User: The target is a hemerythrin domain-containing protein from Xanthomonadales, and the binder is a 77-residue minibinder.
Target sequence: MFRFNSRPTEARAAHGDAPAQSATPPTHDPTLIPRLVADHAHLKDLLERLEDLAIHRQYAMIRDTLLQFRDALLRHIEEEEAHLYTPVLHALHDDEPARTRLARAHARMAGIARLAVLFVKHYDGPEVTAATREAFLRDLDVVASLLGDRIELEEMSLYALYARTAAPDAERLCAVG
Starting binder sequence: MTEREKKVEEFIEKYKEMRERQEKAIRKNPDKLGEHGKEFHEELEDLFDEFGLDSEEFREIAKKIKKLLKEDEEESQ

Computed backbone of the complex, before any changes:
Amino acid sequence: MFRFNSRPTEARAAHGDAPAQSATPPTHDPTLIPRLVADHAHLKDLLERLEDLAIHRQYAMIRDTLLQFRDALLRHIEEEEAHLYTPVLHALHDDEPARTRLARAHARMAGIARLAVLFVKHYDGPEVTAATREAFLRDLDVVASLLGDRIELEEMSLYALYARTAAPDAERLCAVG
Amino acid sequence: MTEREKKVEEFIEKYKEMRERQEKAIRKNPDKLGEHGKEFHEELEDLFDEFGLDSEEFREIAKKIKKLLKEDEEESQ
């Protein structure tokens, strides 16, 4: 016997399971984009510090800085997923081609994050020494290049998409004329 | 094809499968996007531990991933 009431609709509205999936409209948060841009600046600062540490042969500090970079990157991705991608995907529920493009954009950023985690994992043991310094710097340059390209795309296009979907009334007012 | 090249190609094949699974899961249930990301991150760490990549292998994988990103960008234009 299937039961309509065994789907936890009204009782779980107070518990949050059922209504969150279908009724999460875009909500404009004017602090979101500045915070994400600040995260990007912080990530770039950590990558520059890693380069500086290797150049100045301060190998003992590299491991902790790598772990800080990993943690900052993963936290940044989590914030984008929860507060940028999810609301925009919801706002595009009637536009499957746009939802597909956005899901692919997320998968690309997630791929770069995974590669950066692999980079950190490769070097978070006692592997950076005078003998491996050059290899570390080359690998760091690859990671920094990939992240920089992605950050630029986010700041030039994805964040503008958030602004349009999170404030649809402004767009509709412009279209009235 | 060298053993190193085979190792890199196998890693990339599994990475592509993981990316496709994540894309499909996100489209099916975007409200669980964070859960999909964490699960996929854990799967990738397990893959990394399985393969034990050295620095040269990491660079080759990064080049292939960068090429995939450029191909995606060209398709968007």
Everything discussed here, structures and effects alike, comes from a structure prediction model rather than from measurement, and real binding may differ. The first mutant combines glycine 37 to alanine, arginine 59 to glutamine and isoleucine 61 to valine. Does predicted binding rise?

Expert: Yes, it is predicted to rise by a large margin, so all three mutations go into the baseline. In the starting design the binder's Arg59, on helix 3, forms a salt bridge with the target's Asp139 but also sits close to the target's Arg138, a like charge. Gln59 keeps a hydrogen bond to Asp139, adds one to the backbone of Arg138 and still packs against that residue. Losing the repulsion may help. Ala37, on helix 2, touches the target only lightly, as Gly37 did, and Val61 makes just a slight contact with Leu115. The three are not tested apart, so the credit stays shared.

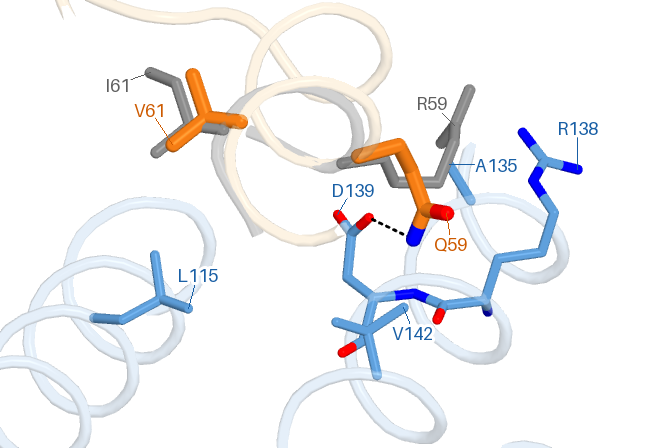
Arginine 59 to glutamine and isoleucine 61 to valine, near the target's Arg138, Asp139 and Leu115, with the old side chains in gray, the new ones in orange and the target's residues in blue. Throughout, dashed lines are the polar contacts of just the one model drawn; only those that persist from model to model count as bonds in the text.

User: Next, a mutant with tyrosine 15 to methionine, leucine 44 to glutamine, aspartate 49 to glutamine and lysine 66 to tryptophan. Is the interaction with the target likely to be reinforced?

Expert: No, it is likely to be badly undermined, and the baseline stands. In the baseline, Tyr15 packs against the target's Gly111, Leu44 against Arg114, and Asp49 pairs with Lys121. Lys66 hydrogen-bonds to Ser145 and lies against Leu146. For the mutant, the model finds no binding arrangement it trusts, so there are no new contacts to read. Swapping Asp49 for glutamine removes a charge that suits Lys121, which may contribute, but the four mutations can't be separated.

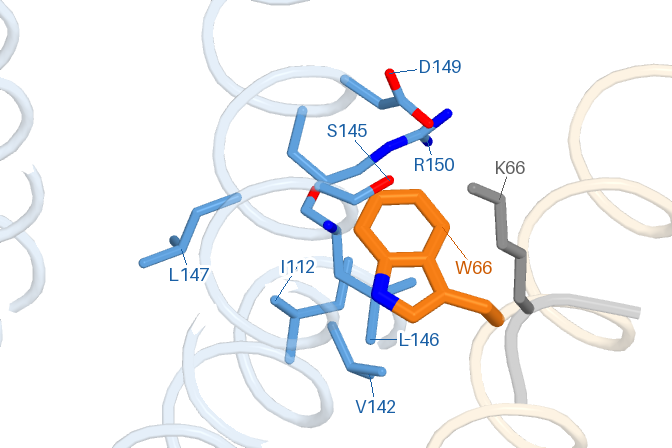
Lysine 66 to tryptophan, with the mutant laid onto the earlier design's pose, near the target's Val142, Ser145 and Leu146.

User: What about arginine 19 to methionine, glutamate 23 to asparagine, phenylalanine 58 to methionine and lysine 66 to glutamate? Is the effect on predicted affinity positive, negative or null?

Expert: Negative, and strongly so in the prediction; the baseline is unchanged. The binder's Glu23, on helix 1, starts with salt bridges to the target's Arg104 and Arg108; Asn23 has no charge to offer and hydrogen-bonds to Arg114 instead. Phe58, on helix 3, sits among Leu115, Leu118, Phe119, Asp139 and Val143, while Met58 ends up against Ala103 and Arg104. Met19 moves to Arg114, and Glu66 lands near Glu81, a like charge. The whole binder docks differently, so the loss belongs to the set. Giving up both the charge pairing and the aromatic ring is a plausible part of it.

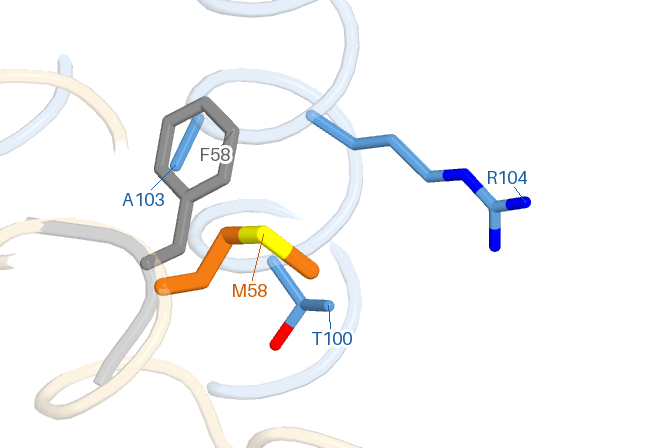
Phenylalanine 58 to methionine, with the old binder laid onto the new pose, near the target's Thr100, Ala103 and Arg104.

User: Now a single mutation, leucine 33 to alanine. Does predicted binding rise?

Expert: No, it is predicted to fall a long way, and Leu33 stays. This residue, near the start of helix 2, packs against the target's Glu81. Ala33 only grazes Thr86 and His106. Other binder contacts go too: Tyr15 with Gly111, Phe40 with Ala107, and His41's hydrogen bond to Glu81. The likely reason is size, since alanine is too short to fill the space leucine occupies.

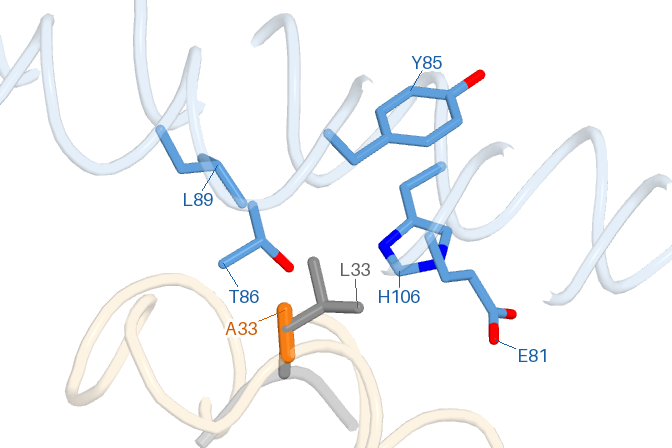
Leucine 33 to alanine, near the target's Glu81, Thr86 and His106.

User: Then glutamate 10 to lysine, methionine 18 to alanine, phenylalanine 48 to tyrosine and lysine 63 to glutamate. Is the interaction likely to be reinforced?

Expert: Yes, it is likely reinforced, by a clear predicted margin, and all four mutations join the baseline. The most visible change is on helix 2. Phe48 packs against the target's Arg114, Leu115 and Leu118; Tyr48 packs against Leu118, Lys121 and His122 and also hydrogen-bonds to His122. Tyrosine keeps the ring and adds a polar group, which fits a spot that is part greasy, part polar. Residues 10 and 18 touch nothing on the target before or after, and Glu63 only brushes Val142. The binder also shifts, with Gln22 gaining a hydrogen bond to Arg114 while Glu23 lets go of Arg104, so Tyr48 can't be given sole credit.

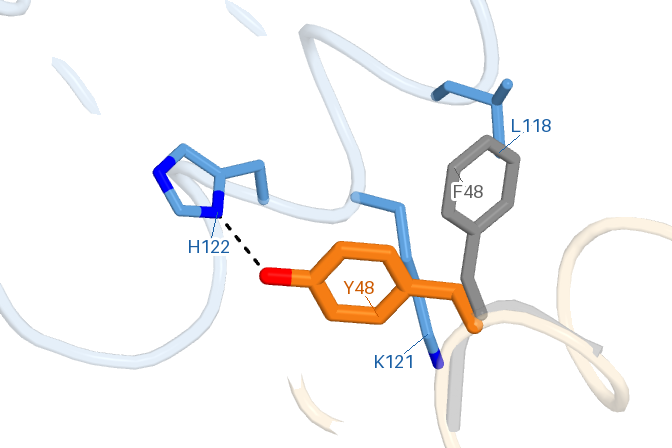
Phenylalanine 48 to tyrosine, with the old binder laid onto the new pose, near the target's Leu118, Lys121 and His122.

User: From that baseline, take histidine 41 to leucine, glutamate 45 to isoleucine, isoleucine 65 to leucine and glutamate 73 to glutamine. Is the effect on predicted affinity positive, negative or null?

Expert: Negative, by a clear predicted margin, so none is kept. Glu45, on helix 2, has a salt bridge to the target's Arg70 and packs against Val117. Ile45 drops both and rests on Lys121, where a greasy side chain offers the charge nothing. Leu41 still packs against Val117, Leu65 still packs against Leu115, and Gln73 still only skims Arg108, now with a touch of Leu153. Gln22 also loses its hydrogen bond to Arg114. The missing charge at 45 is a reasonable suspect, not a proven one.

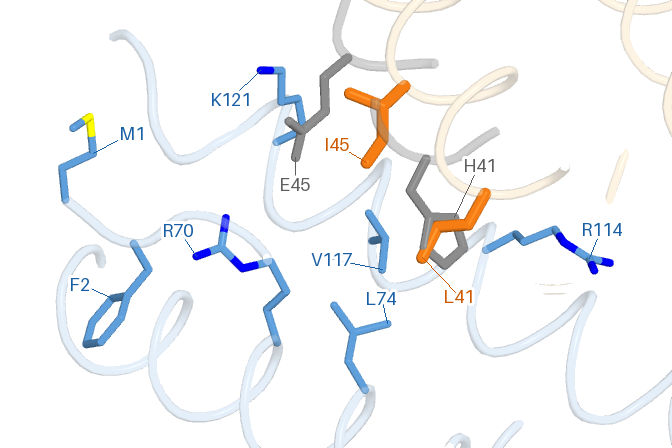
Histidine 41 to leucine and glutamate 45 to isoleucine, near the target's Arg70, Val117 and Lys121.

User: Does predicted binding rise with glutamate 45 to tyrosine, aspartate 54 to lysine, leucine 69 to tyrosine and serine 76 to methionine?

Expert: No, a large fall is predicted, and the baseline holds. Tyr45 keeps the contact with the target's Val117 and adds Lys121, but the salt bridge to Arg70 is gone. On helix 3, Leu69 packs against Gly111 and Ile112, whereas Tyr69 spreads over Arg108, Ile112 and Leu146. Ser76 leaves Arg104, and Met76 makes only slight contact with Arg101 and Ala105. Residue 54 hardly meets His122 either way. Losing the charge at 45 may hurt again, though the other three mutations blur the picture.

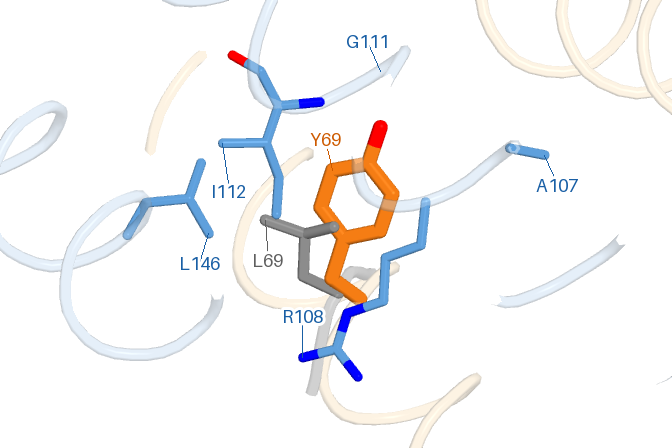
Leucine 69 to tyrosine, with the old binder laid onto the new pose, near the target's Arg108, Ile112 and Leu146.

User: Consider glutamate 42 to phenylalanine, isoleucine 65 to tyrosine and serine 76 to tryptophan. Is the interaction likely to be reinforced?

Expert: No, it is likely to be heavily undermined, so these are dropped. That is not obvious from the mutated residues. Tyr65 keeps the target's Leu115 and adds Leu146, and Trp76 trades Arg104 for Arg101, Leu153, Ser157, Leu158 and Leu161. Residue 42 touches nothing in either version. Meanwhile the binder shifts, and Phe11 loses Leu118, Gln22 its hydrogen bond to Arg114, and Phe40 its packing on Arg114. The contacts don't settle the cause; bulky new side chains may be pulling the binder away from a better fit.

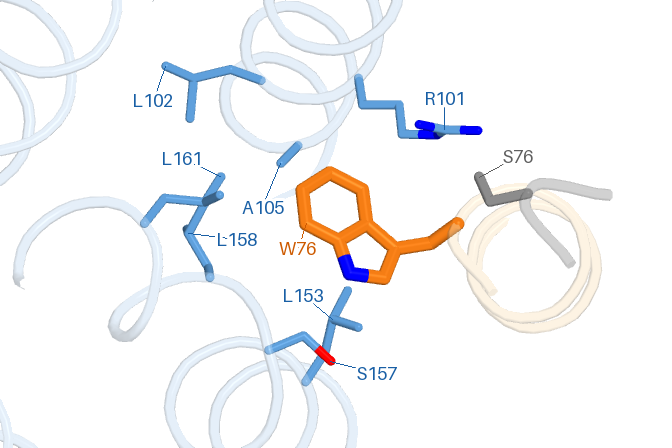
Serine 76 to tryptophan, with the old binder laid onto the new pose, near the target's Arg101, Leu153 and Leu158.

User: Glutamate 73 to lysine, alone: is the effect on predicted affinity positive, negative or null?

Expert: Negative, with a large predicted loss, and Glu73 remains. It sits late in helix 3 and only lightly touches the target's Arg108; Lys73 has no steady contact at all. Charge is the likely reason: glutamate suits an arginine, while lysine repels it. A faint contact can still matter if it places the right charge.

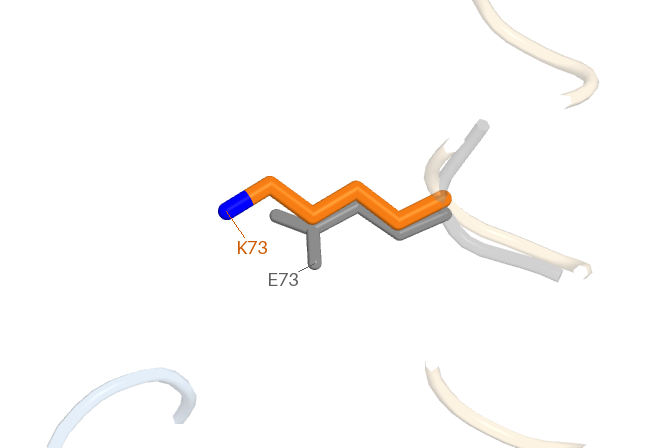
Glutamate 73 to lysine, with the old binder laid onto the new pose and no target residue close enough to be drawn.

User: And aspartate 54 to glutamate, also alone. Does predicted binding rise?

Expert: No, it is predicted to stay about flat, so the baseline keeps Asp54. This loop residue barely meets the target's His122, and so does Glu54. The charge is the same and the side chain only slightly longer, so little changes. The backbone of Glu75 gains a hydrogen bond to Arg104, with no evident benefit.

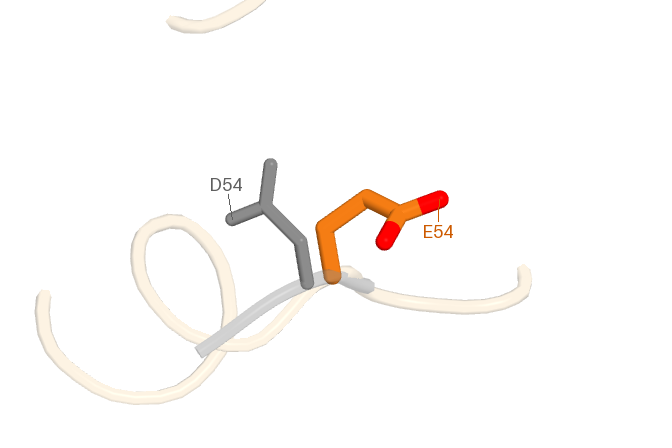
Aspartate 54 to glutamate, with no target residue close enough to be drawn.

User: Phenylalanine 58 to tyrosine adds just one hydroxyl. Is the interaction likely to be reinforced?

Expert: No, it is likely to be severely undermined, and Phe58 stays. In the baseline it packs against the target's Leu118, Phe119, His122 and Asp139. With tyrosine the binder docks differently, leaving Tyr58 against Thr100, Ala103 and Arg104, much where Met58 ended up. The added hydroxyl probably sits poorly in a mostly greasy pocket. Methionine is greasy but has no ring, so the site seems to call for both qualities.

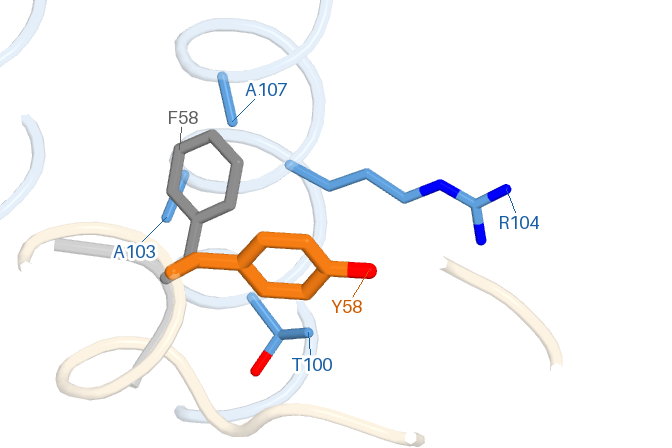
Phenylalanine 58 to tyrosine, with the old binder laid onto the new pose, near the target's Thr100, Ala103 and Arg104.

User: Serine 55 to glycine: is the effect on predicted affinity positive, negative or null?

Expert: Negative, and the predicted loss is large, so Ser55 is retained. It stands at the start of helix 3 and only lightly touches the target's His122 and Ala135. With Gly55 the model no longer settles on a docking it trusts. Such slight contacts don't explain so big an effect; glycine's flexibility may loosen the start of the helix.

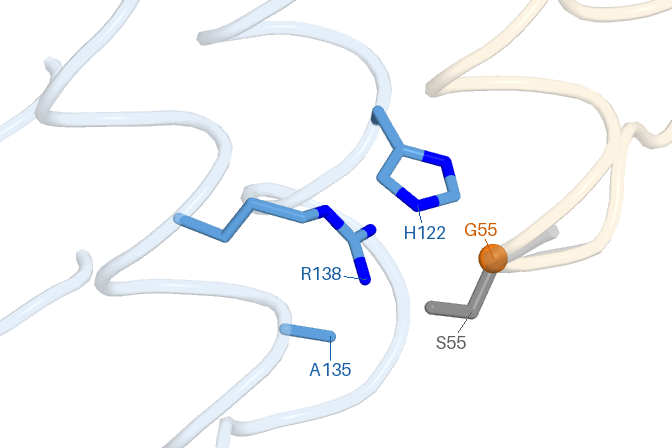
Serine 55 to glycine, with the mutant laid onto the earlier design's pose, near the target's His122 and Ala135.

User: Does predicted binding rise with leucine 53 to isoleucine, glutamine 59 to lysine and lysine 66 to leucine?

Expert: No, it is predicted to drop sharply, and the baseline is kept. Gln59 packs against the target's Arg138, but Lys59 barely reaches it, and two positive charges there should repel. Lys66 packs against Val142 and Leu146, while Leu66 keeps only Leu146. Residue 53 has the same faint contact with His122 throughout. The charge at 59 is a likely contributor, but the mutations come as a set.

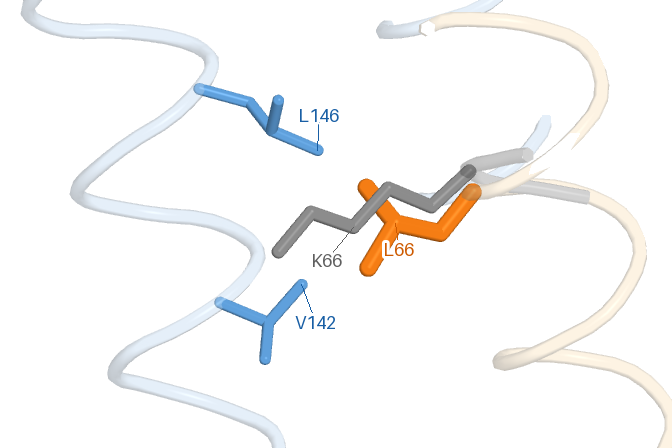
Lysine 66 to leucine, near the target's Val142 and Leu146.

User: Arginine 19 to phenylalanine, alone. Is the interaction likely to be reinforced?

Expert: No, it is likely to be greatly undermined, so Arg19 stays. On helix 1, it barely touches the target's Arg114, whereas Phe19 packs against Ala107 and Arg108. The binder shifts to allow this: Tyr15, Gln22 and Glu23 pick up contacts with Gly111, His106 and Ala103, while Phe11 loses Leu118 and both Gln22 and Phe40 lose Arg114. The contacts alone don't explain the size of the loss; a large greasy ring may simply force a poorer fit.

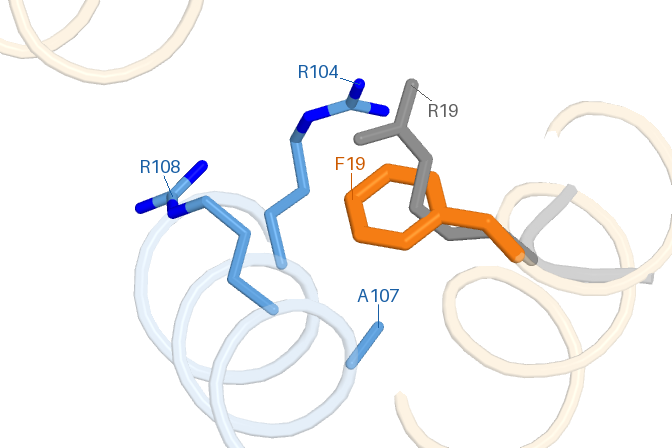
Arginine 19 to phenylalanine, with the old binder laid onto the new pose, near the target's Ala107 and Arg108.

User: Alanine 62 to methionine: is the effect on predicted affinity positive, negative or null?

Expert: Positive, by a clear predicted margin, and Met62 enters the baseline. Ala62, in the middle of helix 3, scarcely touches the target's Leu115; Met62 packs against Val142. A longer greasy side chain probably covers a greasy surface that alanine can't reach. The binder shifts as well: Glu23 regains its salt bridge to Arg104, while Phe11 loses Leu118, Gln22 loses Arg114 and Leu33 loses Glu81.

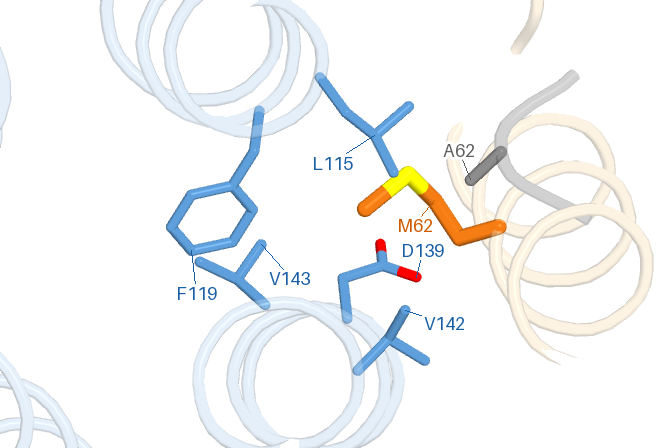
Alanine 62 to methionine, near the target's Leu115 and Val142.

User: Which design is the overall best, then?

Expert: This last mutant, with a large predicted gain over the start. It carries Lys10, Ala18, Ala37, Tyr48, Gln59, Val61, Met62 and Glu63.
Final binder sequence: MTEREKKVEKFIEKYKEARERQEKAIRKNPDKLGEHAKEFHEELEDLYDEFGLDSEEFQEVMEKIKKLLKEDEEESQ

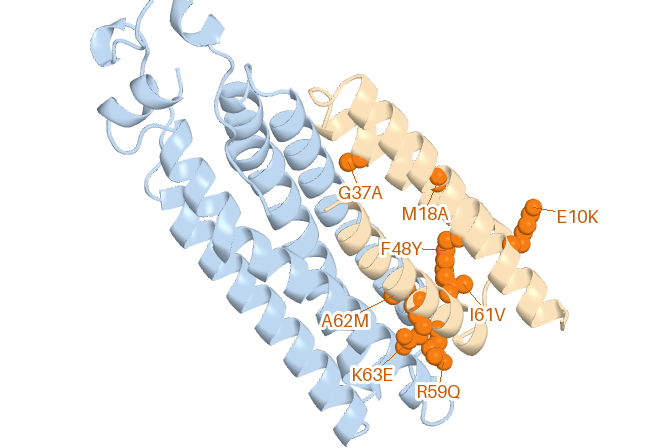
The whole final complex, with the target in pale blue, the binder in pale orange and the side chains that differ from the start shown as orange spheres.

User: What does this target want from a binder?

Expert: The predictions favor greasy side chains at the center, with charges matched around them. Position 58 needs phenylalanine, set among the target's Phe119, His122, Tyr123 and Asp139; neither methionine nor tyrosine serves in the mutants tried. Position 33 needs leucine's bulk, which in the final model reaches Tyr85, Leu89, Ala103 and His106. Position 62 favors methionine, against Val142. Tyrosine looks suitable at 48, beside Leu118, Lys121 and His122, though it arrived with other mutations.

The target's rim is rich in positive charge, so acidic binder residues fit there. In the final model Glu23 pairs with Arg104, Asp31 with Arg99, Glu45 and Asp49 with Lys121, Asp72 with Arg108, and Glu73 with Arg108 and Arg150. Lysine at 73 is predicted to be costly. Both mutants that lose the acid at 45 fare worse, but always alongside other mutations. Near Arg138, neutral glutamine at 59 seems preferable to arginine or lysine, with the same caution. Positive charge does have a place where the target is acidic, as with Lys70 and Asp149.

What to avoid is glycine at 55, phenylalanine at 19, and the assumption that more contact means tighter binding: tyrosine at 65 and tryptophan at 76 add contacts together, yet that mutant is predicted to bind far less well.